The target is ThiS from Aquabacterium, a small sulfur-carrier protein of thiamine biosynthesis. Its site spans strand residues, a helical stretch and neighbouring loops, mixing charged and hydrophobic side chains.

Target sequence: MPASAGGRHPFTRQDHVMSHSDELTIHTDRGPLTLRAGSTLADAVDLVLAGTDRDPASVATAVNGGFVPRDARARHVLADGDAVLCFSPITGG

The binder is an antibody Fv, numbered sequentially along each chain.

Starting design: VH: EVQLQQSGAELVKPGASVKLSCKASGYTSTDYTIYWVKQRPGQGPEWIGEIDPEDGETKFNEKFKSKATLTVDKSSSTAYIQLSSLTSEDSAVYYCSSGDELLRYAPIFYYWGQGTTLTVSS VL: DVVMTQTPKFLLVSAGDRVTITCKASQSIYKNLAWYQQKPGQSPKLLIYYASDRATGVPDRFTGSGYGTDFTFTISAVQAEDLAVYFCQQYRKRPFTFGGGTKLEIK

Computed backbone of the complex, before any changes:
Amino acid sequence: MPASAGGRHPFTRQDHVMSHSDELTIHTDRGPLTLRAGSTLADAVDLVLAGTDRDPASVATAVNGGFVPRDARARHVLADGDAVLCFSPITGG
Amino acid sequence: EVQLQQSGAELVKPGASVKLSCKASGYTSTDYTIYWVKQRPGQGPEWIGEIDPEDGETKFNEKFKSKATLTVDKSSSTAYIQLSSLTSEDSAVYYCSSGDELLRYAPIFYYWGQGTTLTVSS
Amino acid sequence: DVVMTQTPKFLLVSAGDRVTITCKASQSIYKNLAWYQQKPGQSPKLLIYYASDRATGVPDRFTGSGYGTDFTFTISAVQAEDLAVYFCQQYRKRPFTFGGGTKLEIK
Repeated sequence: MPASAGGRHPFTRQDHVMSHSDELTIHTDRGPLTLRAGSTLADAVDLVLAGTDRDPASVATAVNGGFVPRDARARHVLADGDAVLCFSPITGG
Repeated sequence: EVQLQQSGAELVKPGASVKLSCKASGYTSTDYTIYWVKQRPGQGPEWIGEIDPEDGETKFNEKFKSKATLTVDKSSSTAYIQLSSLTSEDSAVYYCSSGDELLRYAPIFYYWGQGTTLTVSS
Repeated sequence: DVVMTQTPKFLLVSAGDRVTITCKASQSIYKNLAWYQQKPGQSPKLLIYYASDRATGVPDRFTGSGYGTDFTFTISAVQAEDLAVYFCQQYRKRPFTFGGGTKLEIK
């Protein structure tokens, strides 16, 4: 996302068609989520869990079917079309 | 452009009920939440509750659960808050608010109605 | 409930001054915090969400930062049109709660 005078809020998808695309869309169990390019799994988890009372530390996460441990979330950069799942661990963690 | 248009000011007596409206326009779907907020003079806002216009599901701040009833009329894109058993403590500006399309999962109060002033006076 | 403690309650400053407002949450809200501006006689306007991201059309003199429980909102060079009440709001956990507000006046 270019840092324009209009702030840091993402443009609409129509606005991004003009010359640059700096957004990506991931697929979550709460539906699609639009993020800025360079967003991490930690960012996605924070947004998915907003308003839910669920602690990011209490969920397990997978990207495209591959488990990603909690301490790796902040450096796991997401790509357009990634499937991100948050779920409760069934066995002790 | 999303707009939330609220009904006009109300002057009512203690013990009465009042129903305030919030008409939404500029949305192309009903996948947004309408939030209701109370603000007394010189105080910070208070979240009353919310309603999903798609299925009418509501969530409430426990403080307001017996005071407020939230409904929606999908055909007119209008949300309502009914406040019952009014006292002077209910005198406030009441706002409706909703989220932005790109951030619709997060309960961020992006669009705001102009507010409806309710005065409860004997 | 998450209690949002906002300080200061009042600021009287000169145009061009740097303003800093803080909000402290009674428990971690991660980065699920927004800042609003409410000019006299108007409804609130979203300035900052996700602790640090500016909403569309918000000038870059308005910045936010923080994580967990301690959050800061800054106006780098106050202008006359910034006369307003400012307040934070957490959106991590219901009931969603607001700070008590900071009234900013410019002399």

Every structure and every change in binding here comes from computation, not experiment.

## Step 1: light 54

Q: The starting design, our running best, has no reliable placement on the target, so its contacts are unknown. What verdict would you give light arginine 54 to tryptophan, in CDR-L2?

A: Neutral; predicted binding is flat. Trading a charge for a large ring leaves the placement uncertain.

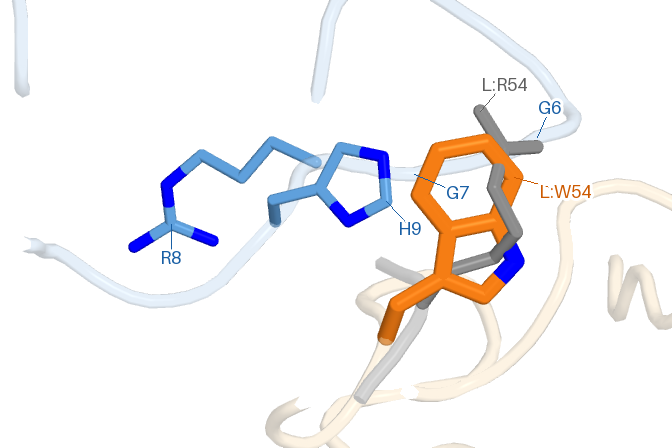
Light arginine 54 to tryptophan, with the old side chain gray, the new one orange and target residues Gly6 to His9 blue. These views use one predicted model apiece and draw its polar contacts as dashes; the text counts only contacts that most of the models share.

## Step 2: heavy 102, light 53

Q: Heavy leucine 102 to lysine, in CDR-H3, comes with light aspartate 53 to threonine, in CDR-L2. Neither has known contacts. Is this a weaker or stronger partner?

A: Apparently neither, by prediction. The added positive charge brings no settled interface, and both swaps are dropped.

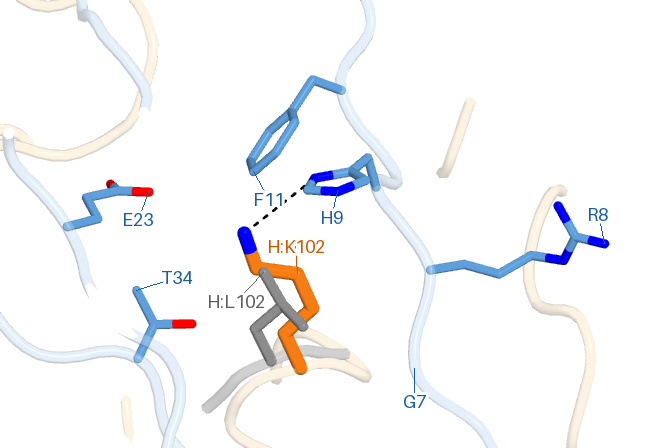
Heavy leucine 102 to lysine, with target residues including Glu23 and Thr34.

## Step 3: heavy 101

Q: Choose one label for heavy glutamate 101 to aspartate, in the still unplaced CDR-H3: beneficial, detrimental, or neutral.

A: Neutral, as computed. The acid is shorter, its charge is the same, and docking remains unresolved.

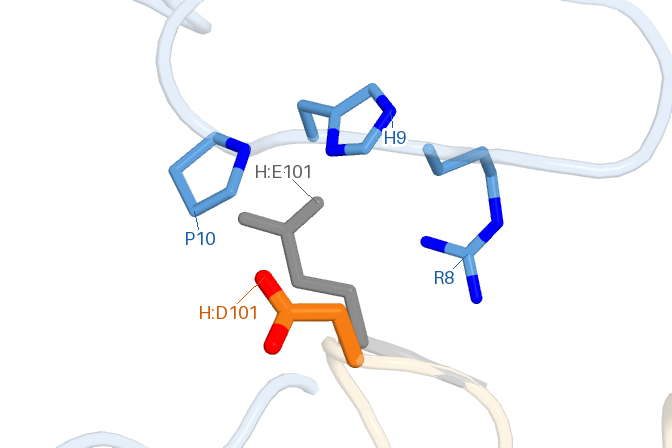
Heavy glutamate 101 to aspartate, with target Arg8, His9 and Pro10.

## Step 4: light 94

Q: Light Arg94, in CDR-L3, has no established partner. What is your verdict on arginine 94 to histidine?

A: Neutral; modelled binding holds level. A shorter, mostly uncharged side chain does not settle the complex.

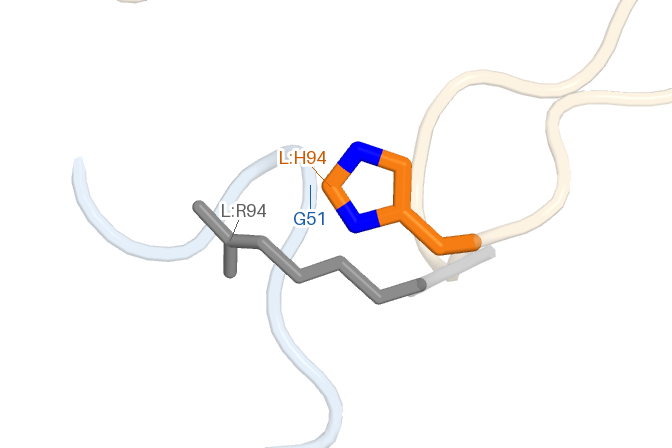
Light arginine 94 to histidine, with target Gly51.

## Step 5: heavy 105 and 110, light 53

Q: Take heavy tyrosine 105 to threonine and tyrosine 110 to histidine, both in CDR-H3, with light aspartate 53 to arginine. Their contacts are unknown. Weaker or stronger?

A: Weaker, the prediction suggests. Two tyrosine rings go and a charge reverses, but without a dependable structure we cannot assign blame.

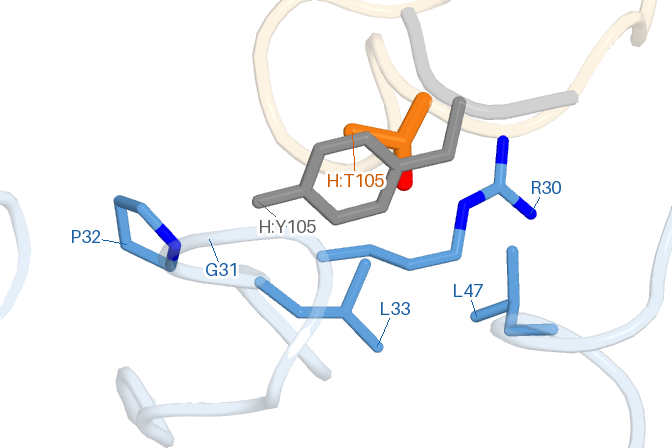
Heavy tyrosine 105 to threonine, with target Arg30 to Leu33 and Leu47.

## Step 6: heavy 103

Q: Heavy Leu103, in CDR-H3, also lacks known contacts. Is leucine 103 to tyrosine beneficial, detrimental, or neutral?

A: Neutral in the prediction. The ring finds no definite partner, and the starting design remains the running best.

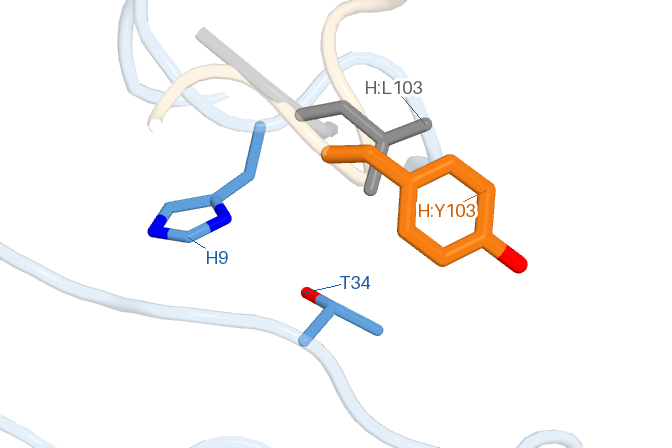
Heavy leucine 103 to tyrosine, with target His9 and Thr34.

## Step 7: heavy 100, light 91 and 94

Q: What verdict would you give heavy aspartate 100 to tyrosine, in CDR-H3, plus light tyrosine 91 to methionine and arginine 94 to aspartate, in CDR-L3? None is reliably placed.

A: Unfavourable; predicted binding goes down. There are still no trustworthy contacts to explain why.

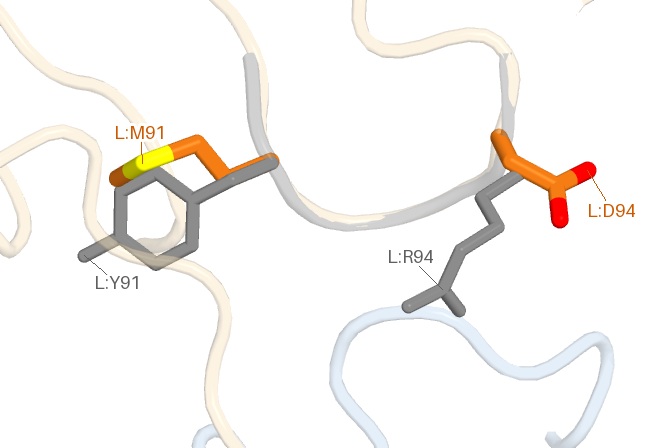
Light tyrosine 91 to methionine and arginine 94 to aspartate, with no target residue close enough to draw.

## Step 8: heavy 102, light 92

Q: Heavy leucine 102 to lysine returns, now with light arginine 92 to lysine in CDR-L3. Neither old residue has defined contacts. Is this a weaker or stronger partner?

A: Far stronger, by prediction, and it becomes the running best. A credible interface appears. Heavy Lys102 forms a salt bridge with target Glu23 and lies against target Thr34, backbone bonding to backbone. Light Lys92 hydrogen-bonds to the backbone of target Leu49, Thr52 and Arg54, while its own backbone pairs with target Gly51.

Lysine's compact charged tip may suit the carbonyls of this loop better than arginine's broad one. Heavy Lys102 brought no gain in step 2, but it had a different companion there, so neither swap earns sole credit.

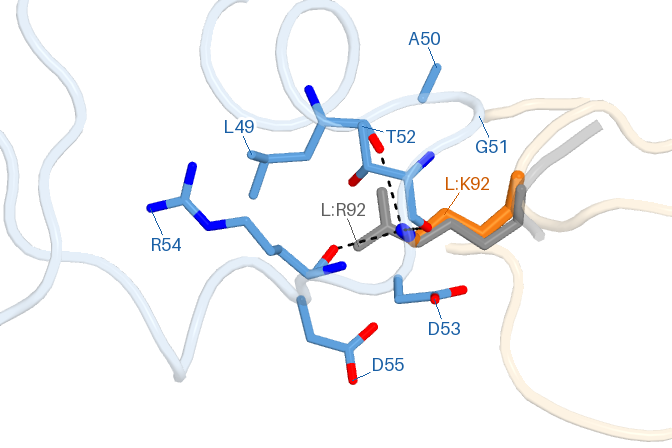
Light arginine 92 to lysine, with target Leu49 to Asp55.

## Step 9: heavy 107 and 108, light 32

Q: In CDR-H3, heavy Pro107 rests on target Ala50 and Gly51, while heavy Ile108 has no lasting contact. Light Asn32, in CDR-L1, touches target Ala50 and bonds to the backbone of target Asp46. How would you label proline 107 to phenylalanine, isoleucine 108 to aspartate and asparagine 32 to valine together?

A: Beneficial, as modelled, and all three join the running best. Light Val32 sits against target Asp46, but neither new heavy residue holds a contact. Hydrogen bonds from light Tyr30 to target Asp55 and from light Tyr50 to the backbone of target Asp43 also vanish. The contacts do not explain this gain.

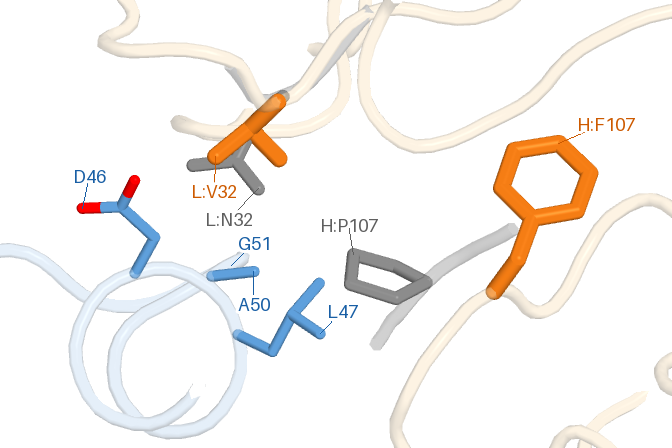
Light asparagine 32 to valine and heavy proline 107 to phenylalanine, with target Asp46, Leu47, Ala50 and Gly51.

## Step 10: heavy 105

Q: Heavy Tyr105 lies across target Arg30, Gly31 and Pro32, hydrogen-bonding to the Arg30 backbone. What is your verdict on tyrosine 105 to leucine?

A: Favourable; predicted binding goes up, and the swap enters the running best. Heavy Leu105 nestles against target Arg30 and Leu33, and light Tyr30 regains its bond to target Asp55. Since this swap stands alone, the credit is its own. A branched hydrophobic side chain meeting the target's leucine is probably worth more than the lost hydrogen bond.

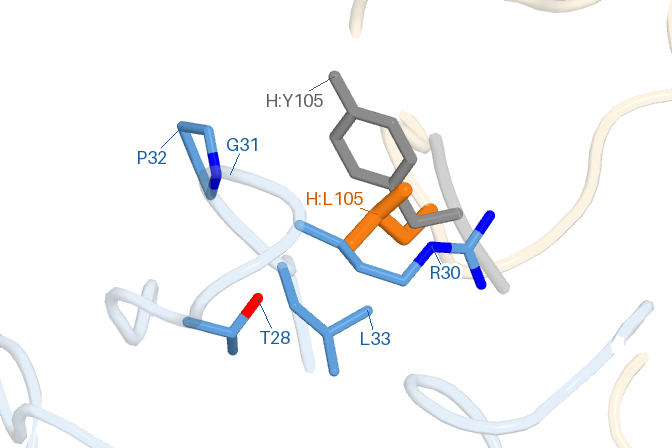
Heavy tyrosine 105 to leucine, with target Thr28 and Arg30 to Leu33.

## Step 11: heavy 34 and 53

Q: Heavy Ile34, in CDR-H1, and heavy Pro53, in CDR-H2, keep no regular hold on the target. Do isoleucine 34 to leucine and proline 53 to leucine make a weaker or stronger partner?

A: Apparently neither, as computed, so the running best stands. Both leucines stay off the interface, which likely explains it. Target Asp55 merely trades its hydrogen bond with light Tyr30 for a salt bridge with light Lys92.

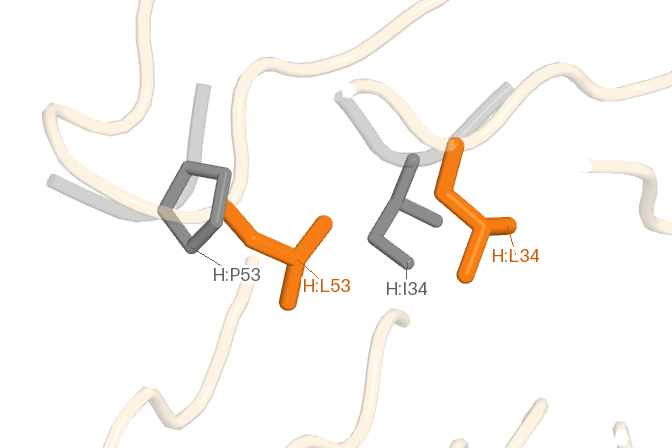
Heavy isoleucine 34 to leucine and proline 53 to leucine, with no target residue close enough to draw.

## Step 12: heavy 104, light 30

Q: Heavy Arg104, in CDR-H3, leans on target Pro32. Light Tyr30, in CDR-L1, covers target Asp46, Asp55 and Pro56 and hydrogen-bonds to Asp55. Choose a label for arginine 104 to proline with tyrosine 30 to tryptophan.

A: Detrimental, with a large predicted loss. Heavy Pro104 still meets target Pro32. Light Trp30 adds contact with target Leu49 but lacks the hydrogen bond. The binder shifts, breaking the bonds from light Tyr91 and Lys92 to the backbone of target Gly51 and Leu49, respectively. The bigger ring may displace CDR-L3, or proline may distort CDR-H3.

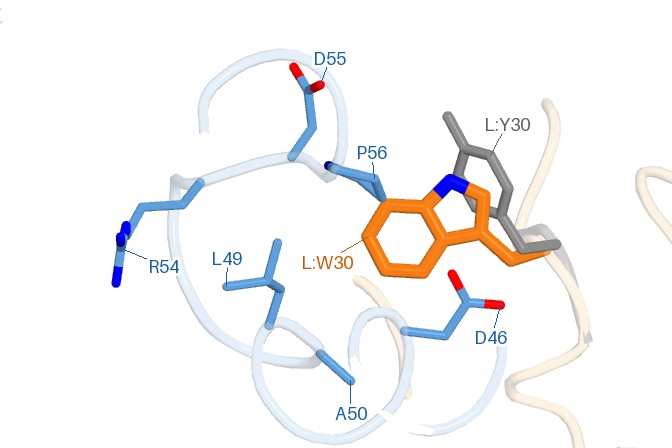
Light tyrosine 30 to tryptophan, with target residues including Asp46, Leu49, Asp55 and Pro56.

## Step 13: heavy 34, 53 and 100

Q: Heavy isoleucine 34 to leucine and proline 53 to leucine return, with heavy aspartate 100 to asparagine. None of the old residues steadily touches the target. Your verdict?

A: Neutral; predicted binding is flat, and none is kept. The new residues make no stable contact either. Set beside step 11, this suggests the charge at heavy 100 matters little.

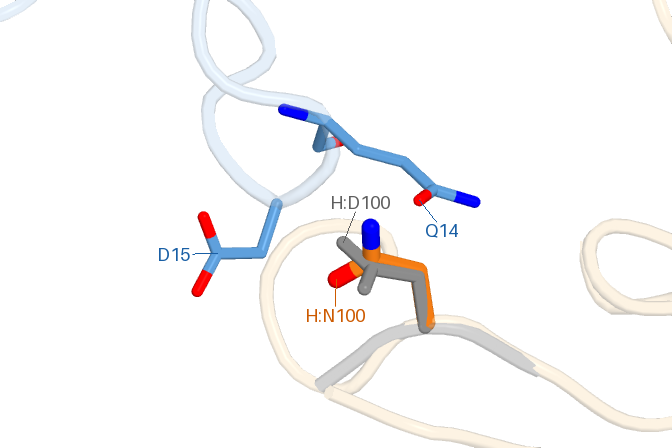
Heavy aspartate 100 to asparagine, with target Gln14 and Asp15.

## Step 14: heavy 105 and 107

Q: Heavy Leu105 contacts target Arg30 and Leu33, while heavy Phe107 has no steady partner. Is the variant with leucine 105 to phenylalanine and phenylalanine 107 to proline weaker or stronger?

A: Much weaker, the model suggests. Heavy Phe105 keeps target Leu33 but exchanges Arg30 for Leu47, and heavy Pro107 does not recover its earlier contacts. A rigid ring may fit less well than leucine, echoing step 10, though proline could also reshape the loop.

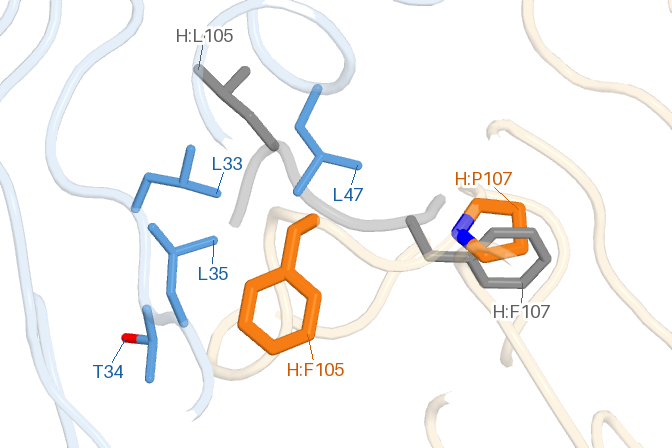
Heavy leucine 105 to phenylalanine and phenylalanine 107 to proline, with target Leu33, Thr34, Leu35 and Leu47.

## Step 15: heavy 105, light 92 and 93

Q: Heavy Leu105 meets target Arg30 and Leu33. Light Lys92 bonds to the backbone of target Leu49, Gly51 and Arg54, and light Lys93 grazes target Gly51 to Asp53. How would you label leucine 105 to tyrosine, lysine 92 to tyrosine and lysine 93 to phenylalanine?

A: Detrimental, by prediction. Heavy Tyr105 returns to target Arg30, Gly31 and Pro32. Light Tyr92 lies against target Asp46, Leu49 and Ala50 but loses the Leu49 bond, and light Phe93 only brushes target Asp53. The binder moves, and light Tyr91 and Phe96 release target Gly51. Undoing step 10 probably contributes, and aromatic bulk may disturb the grip of CDR-L3.

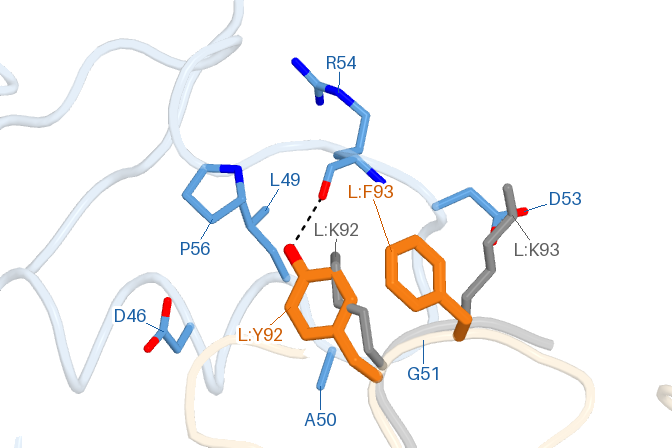
Light lysine 92 to tyrosine and lysine 93 to phenylalanine, with target residues including Leu49, Gly51, Asp53 and Arg54.

## Step 16: heavy 103, light 50 and 96

Q: Heavy Leu103 skims target Thr34. Light Tyr50, in CDR-L2, rests on target Asp43, Asp46 and Leu47, hydrogen-bonding to both acids. Light Phe96, in CDR-L3, covers target Gly51. What verdict would you give leucine 103 to threonine, tyrosine 50 to lysine and phenylalanine 96 to leucine?

A: Unfavourable; predicted binding drops sharply. Heavy Thr103 grazes target Leu33, and light Leu96 loses contact. Light Lys50 keeps target Leu47 but bonds to the backbone of target Thr34 instead of the acids. The binder shifts, and light Tyr30 leaves target Asp55. Losing both rings likely costs more than a new salt bridge from light Lys31 to target Asp43 repays.

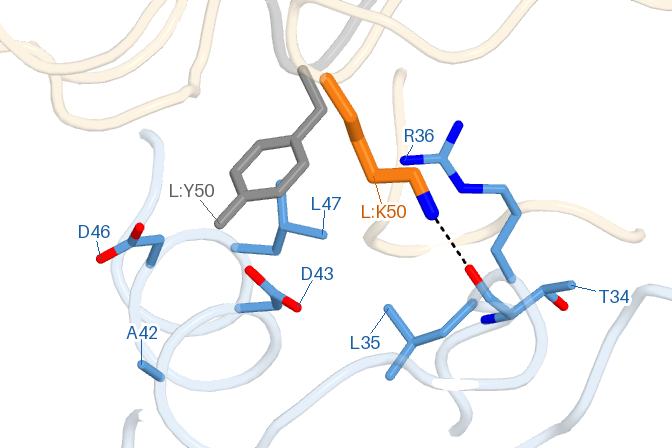
Light tyrosine 50 to lysine, with target residues including Thr34, Asp43, Asp46 and Leu47.

## Step 17: heavy 102, light 50

Q: Heavy Lys102 now makes a backbone hydrogen bond with target Thr34, and light Tyr50 engages target Asp43, Asp46 and Leu47. Do lysine 102 to glutamine and tyrosine 50 to leucine give a weaker or stronger partner?

A: Far weaker, as modelled. Heavy Gln102 preserves the backbone bond, but light Leu50 retains only target Leu47. Light Asp53 loses its salt bridge to target Arg36, although light Lys31 gains one to target Asp43. Leucine cannot hydrogen-bond to the acids, which makes it the likelier cause, but the missing charge at heavy 102 may count too.

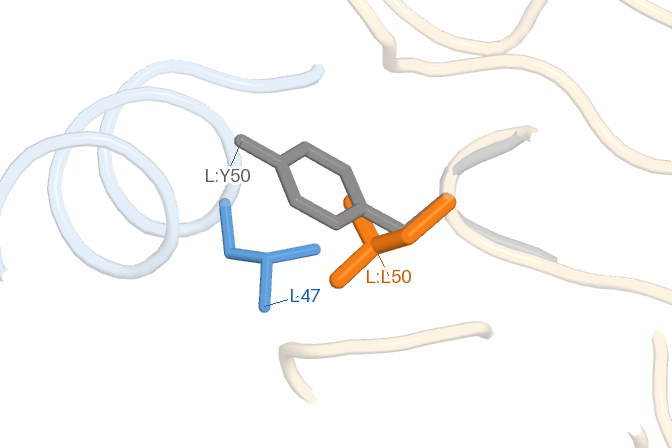
Light tyrosine 50 to leucine, with target Leu47.

## Step 18: light 32 and 53

Q: Light Val32 touches target Asp46, and light Asp53 forms a salt bridge with target Arg36. Choose a label for valine 32 to leucine with aspartate 53 to serine.

A: Detrimental, the prediction says. Light Leu32 also reaches target Ala50, while light Ser53 stays beside target Arg36 without the bridge. CDR-H3 gains contacts with target Leu33 and Thr34, but heavy Leu105 leaves target Arg30 and light Lys92 loses its bond to target Leu49. The missing charge pair and crowding by leucine are both plausible causes.

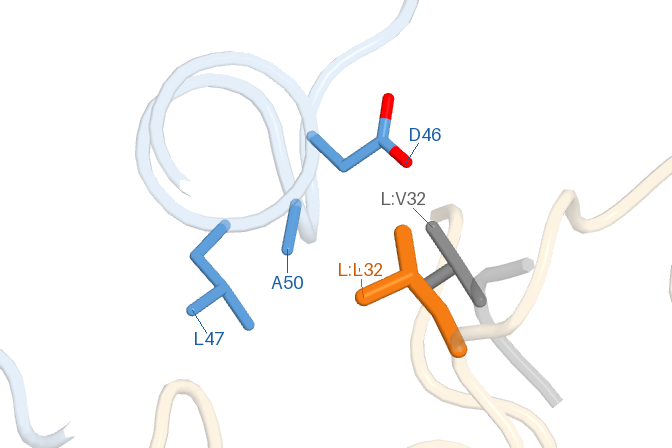
Light valine 32 to leucine, with target Asp46, Leu47 and Ala50.

## What the target wants

The best design overall comes from step 10. It carries heavy Lys102, Leu105, Phe107 and Asp108 with light Val32 and Lys92. It is predicted to bind far better than the start, through a confidently modelled interface.

Best design: VH: EVQLQQSGAELVKPGASVKLSCKASGYTSTDYTIYWVKQRPGQGPEWIGEIDPEDGETKFNEKFKSKATLTVDKSSSTAYIQLSSLTSEDSAVYYCSSGDEKLRLAFDFYYWGQGTTLTVSS VL: DVVMTQTPKFLLVSAGDRVTITCKASQSIYKVLAWYQQKPGQSPKLLIYYASDRATGVPDRFTGSGYGTDFTFTISAVQAEDLAVYFCQQYKKRPFTFGGGTKLEIK

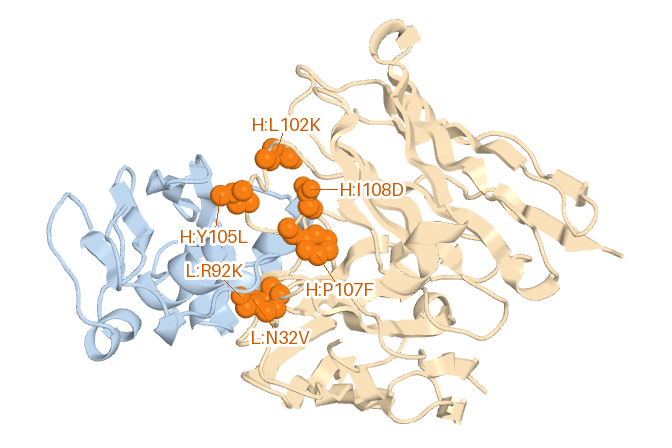
The whole complex, with the target pale blue, the binder pale orange and side chains that differ from the start as orange spheres.

The predictions favour a light chain that grips the target's helix and the loop after it. Lysine at light 92 bonds to the backbone of target Leu49, Gly51 and Arg54, while light Tyr91, Arg94 and Phe96 gather around target Gly51. Tyrosines at light 30 and 50 offer both a ring and a hydrogen bond, the first to target Asp55 and the second to target Asp43 and Asp46. A small valine at light 32 meets target Asp46, and an acid at light 53 pairs with target Arg36.

On the heavy chain, the predictions favour leucine at 105 against target Arg30 and Leu33, with Arg104 on target Pro32 and Lys102 making a backbone bond to target Thr34. Swaps at heavy 34, 53 and 100 change little.

The predictions discourage aromatic rings at heavy 105 or light 92, proline at heavy 104 or 107, replacing light Tyr30, Tyr50 or Phe96, and removing the charge at light 53. Only the preference for leucine over tyrosine at heavy 105 rests on a lone swap, so the other preferences are inferences from combined changes.